The target was human Ras and Rab interactor 2 (RIN2).

Target sequence: FQNYLRVAFQEVNSGCTGKTLLVRPYITTEDVCQICAEKFKVGDPEEYSLFLFVDETWQQLAEDTYPQKIKAELHSRPQPHIFHFVYKRIKN

Starting nanobody, numbered sequentially along the chain: QLQLQESGPGLVKPSETLSLTCTVSGGSISSKTYYWGWIRQPPGKGLEWIGQIYYTGITYYNPSLKDRVTISVDTSKNQFSLKLSSVTAADTAVYYCARHMGFVYGRIPEFDYRGQGTLVTVSS

Predicted structure:
Amino acid sequence: FQNYLRVAFQEVNSGCTGKTLLVRPYITTEDVCQICAEKFKVGDPEEYSLFLFVDETWQQLAEDTYPQKIKAELHSRPQPHIFHFVYKRIKN
Amino acid sequence: QLQLQESGPGLVKPSETLSLTCTVSGGSISSKTYYWGWIRQPPGKGLEWIGQIYYTGITYYNPSLKDRVTISVDTSKNQFSLKLSSVTAADTAVYYCARHMGFVYGRIPEFDYRGQGTLVTVSS
């Protein structure tokens, strides 16, 4: 569904929690980060970003990227991919 | 007009560290839109993506090279760099620095600007 985005919240010394966000199909990473800061109640949002975790690797998503587009591309590949969008601190 | 220019030694001895710098002019390296990357082309072969850096300092490397690669950014000098350790003859290639946008996973990303390239030869 292009109107939903599952995002995990990762914090130091805790497990992950997750929320399914209702979003527009062309939401930017910057906009997702703003929503996450509010939903997960972080006090220092400039220290967080959205990351993609796939194949045991992390990639920070640039603010002008489109998570729904990335999700669609990963689902369209011939091999199954397990991936997570994760809102977490940049320096961790 | 944005320009990228590679600099560094063209000859490196085996087991030593290859070190290159990319100087960005005509635009800022501190961009929320773009990644700054290194690619190479060994003689007679296709392009190989080495890795990239975001202006925050967060890197993403080709898994086959990750144990030997360090990419760094110096926003005050508008530069980013490559260090490739423990080189062998297999690391002889033309090295390019480049700018790209979008997600990278297991592919060479689409570049909109690339340097002229610099040949680095690994030889005793």

All structures and outcomes here were computed rather than measured, and real binding may differ.

The first design changed binder Lys32 to Gln and Val104 to Gln. Lys32, in CDR1, had formed a salt bridge and a backbone hydrogen bond with target Glu63, while the backbone of Val104, in CDR3, had bonded to target Gln59. Predicted affinity was lower than for the starting nanobody, which remained the incumbent. No reliable binding pose emerged. Losing the positive charge may have mattered, but the two changes were not separated.

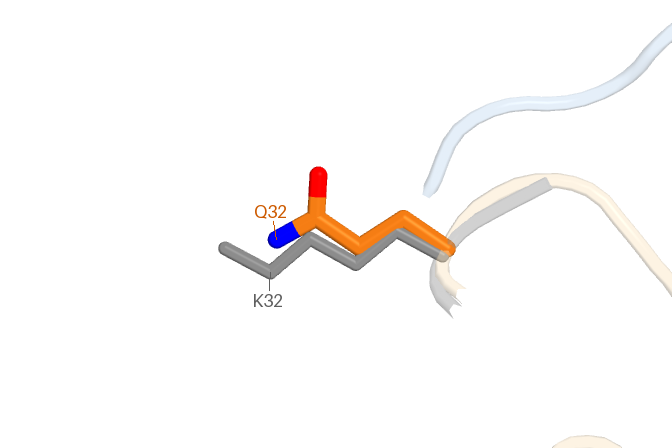
Lys32 to Gln, with the old binder overlaid on the new pose; close-ups show old side chains in gray, new ones in orange and any target residues in blue. Throughout, dashed lines are the polar contacts of just the one model drawn; the text counts only contacts that most of the models share.

The next design changed Arg107 to Glu in CDR3. The arginine had paired with target Glu73 while lying near the positively charged target Arg77. This variant was expected to be a weaker binder. Its placement was uncertain, but an acid facing Glu73 plausibly cost more than was gained by relieving the repulsion from Arg77.

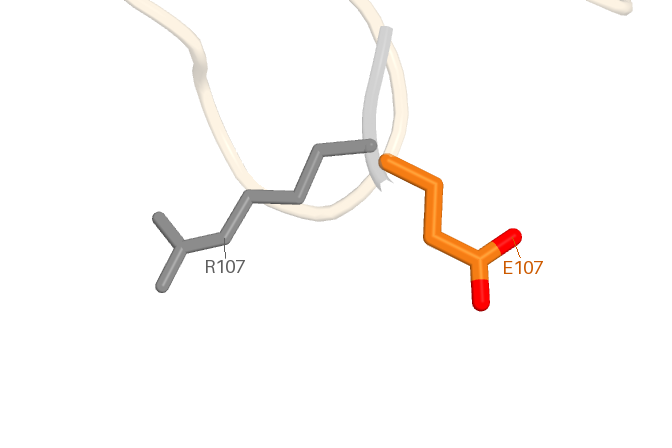
Arg107 to Glu, with the old binder overlaid on the new pose.

Lys32 to His was then combined with Val104 to Gln, again altering the residues that held target Glu63 and Gln59. Predicted affinity fell below the incumbent's. The contacts could not be read with confidence. Histidine is mostly neutral and may have replaced lysine poorly, though Gln104 could equally have been responsible.

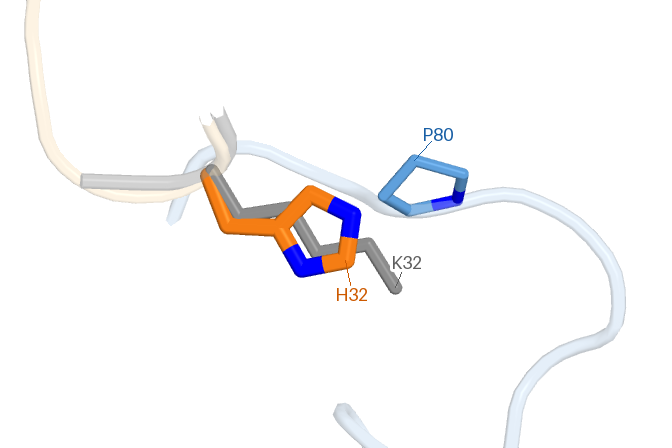
Lys32 to His, with the old binder superimposed and target Pro80 drawn.

Another design changed Lys32 to Arg, opposite target Glu63, and Met101 to Lys, at a CDR3 position with no consistent target contact. Predicted affinity was higher, and both changes entered the incumbent. Arg32 preserved the interactions with Glu63, and Lys101 formed a salt bridge with target Asp64. Binder Thr33 lost its hydrogen bond to Asp64, Phe103 lost contact with target Leu74, and Arg107 no longer lay near target Arg77. Matching the adjacent acids with positive charges probably helped, although neither change was tested alone.

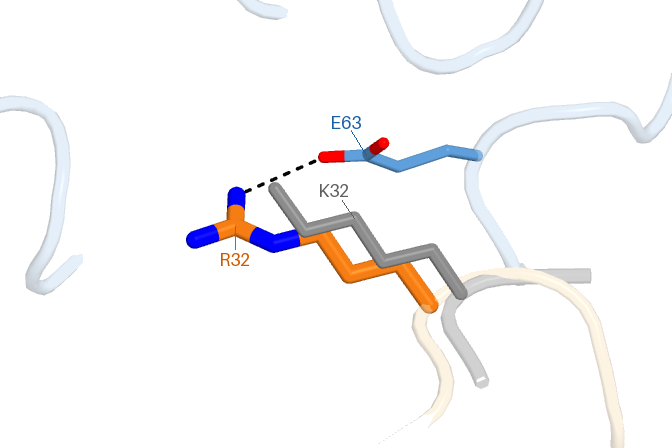
Lys32 to Arg beside target Glu63.

In CDR1, Tyr35 was changed to Arg. The tyrosine had rested against target Ala62 and hydrogen-bonded to the backbone of target Gln60 and Ala62. The result was expected to be a much weaker binder and had no dependable pose. A flexible, charged side chain probably could not reproduce the fit of a rigid ring holding its hydroxyl against the target backbone.

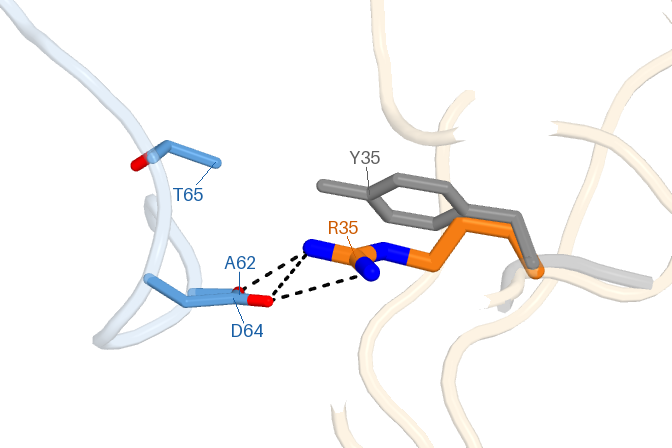
Tyr35 to Arg, with the old binder superimposed and target Ala62, Asp64 and Thr65 drawn.

Gln52 to Tyr altered a CDR2 residue that had only grazed target Gln59. Predicted affinity was lower. Tyr52 hydrogen-bonded to Gln59, and binder Ile58, Tyr60 and Phe103 gained contacts with target Gln59, Thr57 and Leu61, respectively. However, binder Tyr105 stopped packing against target His81. The bulky ring may have shifted the interface unfavorably, but the contacts did not clearly explain the result.

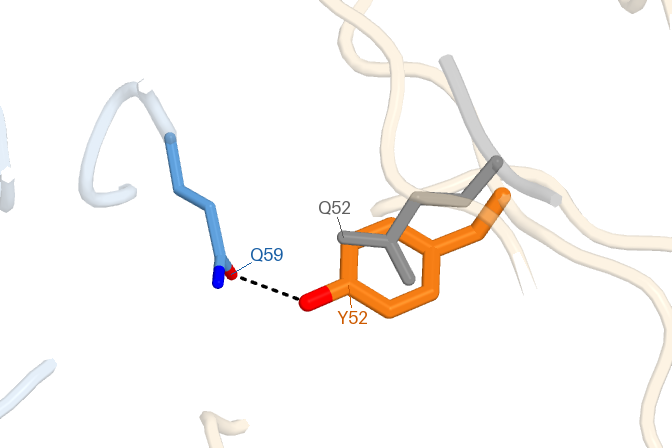
Gln52 to Tyr beside target Gln59.

Arg32 to Lys came next, together with Phe103 to Arg. Arg32 had paired with target Glu63, and Phe103, in CDR3, had nestled against target Leu52, Gln59 and Ile70. Predicted affinity dropped sharply, and the binder could not be placed reliably. Lysine at 32 had already supported the salt bridge in the starting nanobody, so putting a charge into a largely hydrophobic patch was the likelier cause, though it was not isolated.

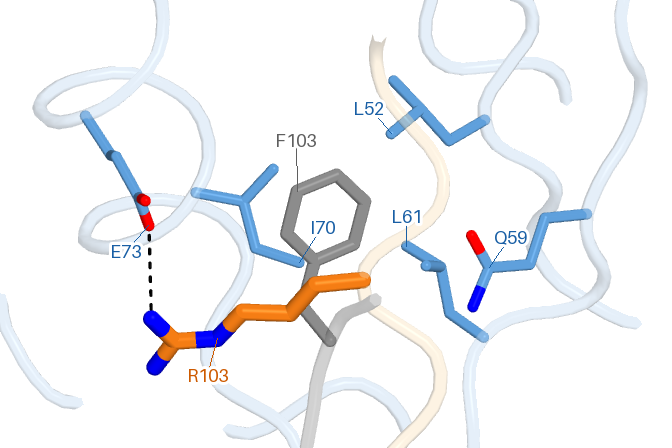
Phe103 to Arg among target Leu52, Gln59, Leu61, Ile70 and Glu73.

Binder Arg32, the partner of target Glu63, was then changed to Leu alone. This design was expected to bind far more weakly than the incumbent. Its pose was unresolved, but leucine cannot form a salt bridge, which suggested that the charge pair was important.

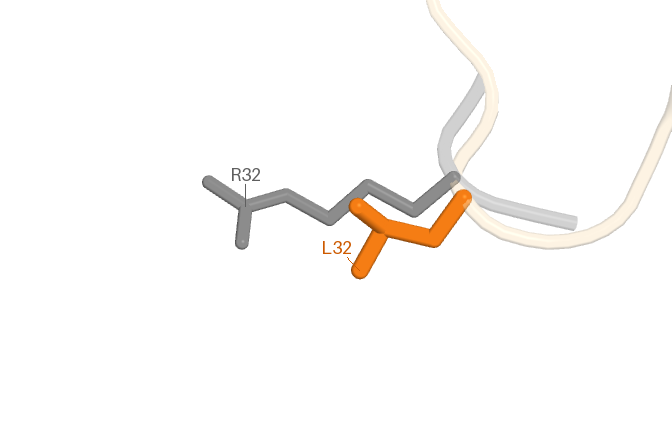
Arg32 to Leu, with the old binder overlaid on the new pose.

Gln52 to His revisited the binder position at the edge of target Gln59. Predicted affinity was higher, and His52 was carried forward. The histidine also made only glancing contact with Gln59, while binder Tyr60 gained packing against target Thr57. A ring smaller than tyrosine's may have allowed that packing without disturbing binder Tyr105, although its own contacts offered little explanation.

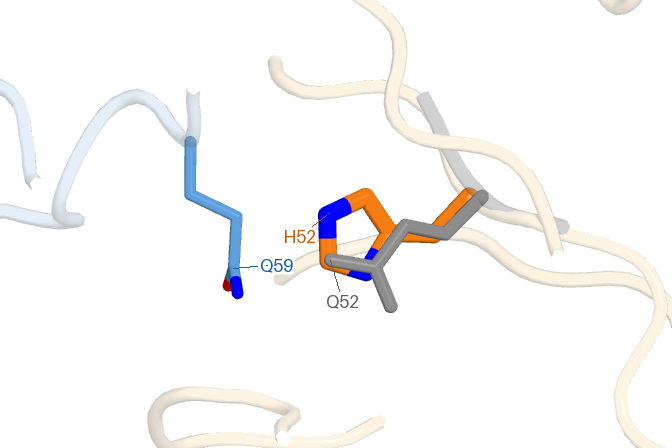
Gln52 to His beside target Gln59.

In CDR2, Ile58, which had lain against target Gln60 and Ile90, was changed to Asp. Predicted affinity was far lower. No trustworthy pose was obtained, but a carboxylate may have been costly to shield from water beside these uncharged residues.

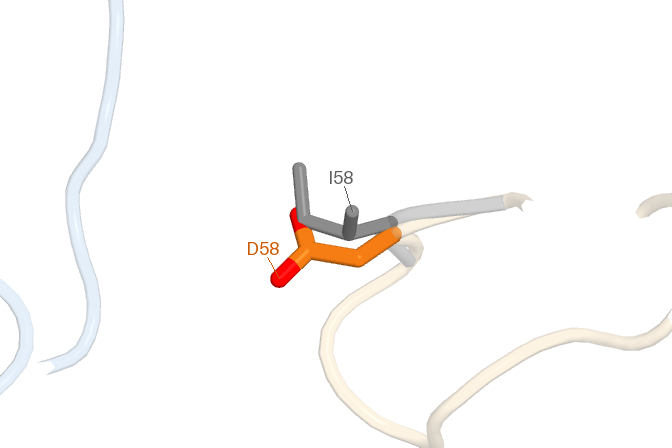
Ile58 to Asp, with the old binder overlaid on the new pose.

Ile58 to Asn replaced the same neighbor of target Gln60 and Ile90. This design was expected to be a stronger binder and became the incumbent. Asn58 still touched Gln60 but not Ile90, and binder Tyr60 lost its contact with target Thr57, so the contacts did not account for the gain. Since Asn and Asp are similar in size, the contrast suggested that the site accepted polarity but not negative charge.

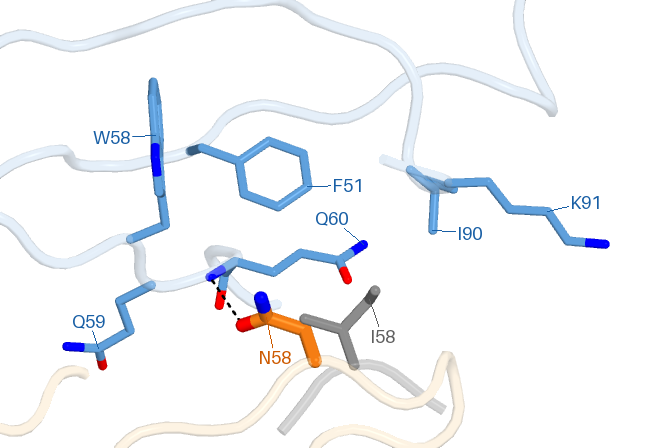
Ile58 to Asn among target Phe51, Trp58, Gln59, Gln60, Ile90 and Lys91.

A further design paired Arg32 to Asn with Tyr105 to Asn. Arg32 had bridged to target Glu63. Tyr105, in CDR3, had packed among target Val54, Asp55, Leu74, Arg77 and His81, hydrogen-bonding to Asp55 and His81 and, through its backbone, to Arg77. Much weaker binding was predicted, with no settled pose. Asparagine offered neither the charge of arginine nor the broad surface of tyrosine, and either loss could have contributed.

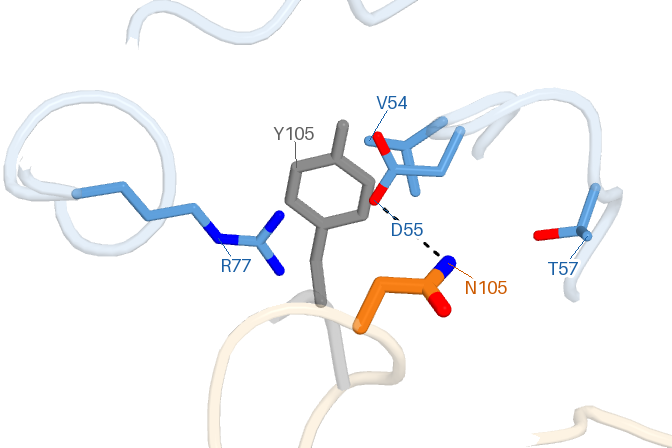
Tyr105 to Asn, with the old binder superimposed and target Val54, Asp55, Thr57 and Arg77 drawn.

Val104 to Ser changed the binder residue whose backbone had bonded to target Gln59. Predicted affinity came out lower. Ser104 made no lasting target contact, Lys101 lost its salt bridge to target Asp64, and Tyr105 lost its packing against target His81, although binder Thr56 gained a backbone hydrogen bond to target Asn92. The branched valine may have helped hold CDR3 in shape.

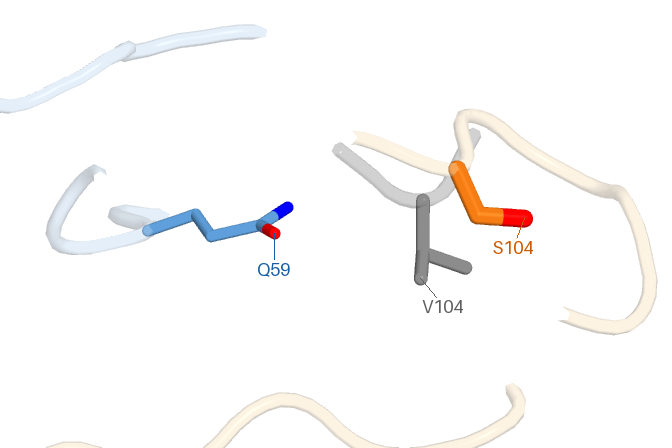
Val104 to Ser beside target Gln59.

Arg32 to Tyr put an aromatic ring in place of the side chain paired with target Glu63. The design was expected to be a far weaker binder. Its placement was doubtful, and as with leucine, the missing positive charge was the likely reason.

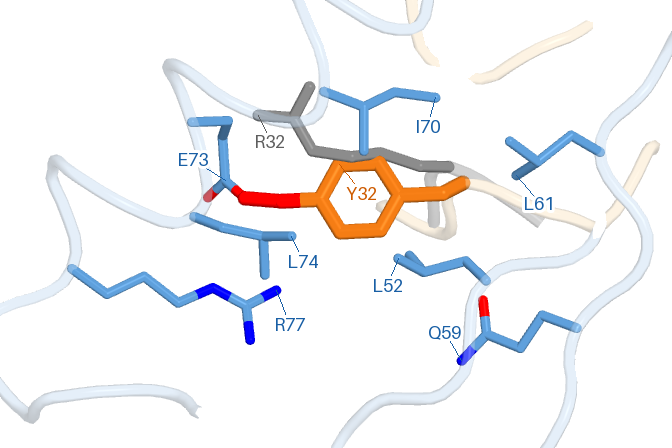
Arg32 to Tyr, with the old binder superimposed and target Leu52, Gln59, Leu61, Ile70, Glu73, Leu74 and Arg77 drawn.

The best design overall carried Lys32 to Arg, Gln52 to His, Ile58 to Asn and Met101 to Lys. Its predicted affinity was far higher than the starting nanobody's, and its interface was modelled with moderate confidence.

Final sequence: QLQLQESGPGLVKPSETLSLTCTVSGGSISSRTYYWGWIRQPPGKGLEWIGHIYYTGNTYYNPSLKDRVTISVDTSKNQFSLKLSSVTAADTAVYYCARHKGFVYGRIPEFDYRGQGTLVTVSS

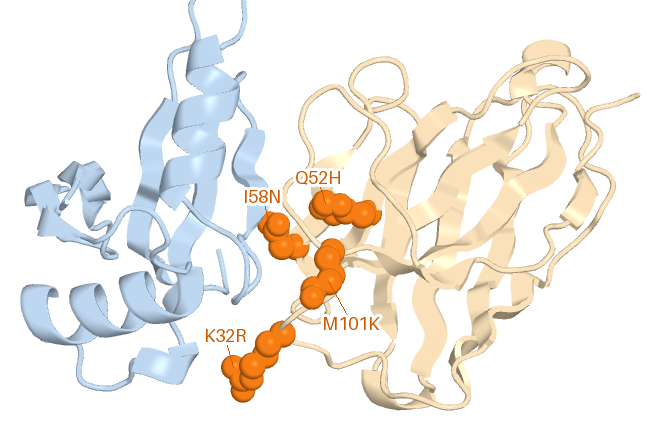
The final complex, with the target pale blue, the binder pale orange and side chains that differ from the start as orange spheres.

Against RIN2, the predictions favored positive side chains at binder positions 32 and 101, facing target Glu63 and Asp64. They also favored keeping the aromatic contacts: Tyr35 against the target backbone at Gln60 and Ala62, Phe103 on target Leu52 and Ile70, and Tyr105 by target Asp55 and His81. The evidence for positions 101, 103 and 105 came only from paired changes. Val104 and Arg107 were preferred to the replacements tried, although the salt bridge from Arg107 to target Glu73 was absent from the final model. Near target Gln59 and Gln60, modestly sized polar residues, His52 and Asn58, fared best. The changes to avoid, by these predictions, were an uncharged residue at 32, an acid at 58 or 107, tyrosine at 52, a polar residue at 104, and loss of the rings at 35, 103 or 105.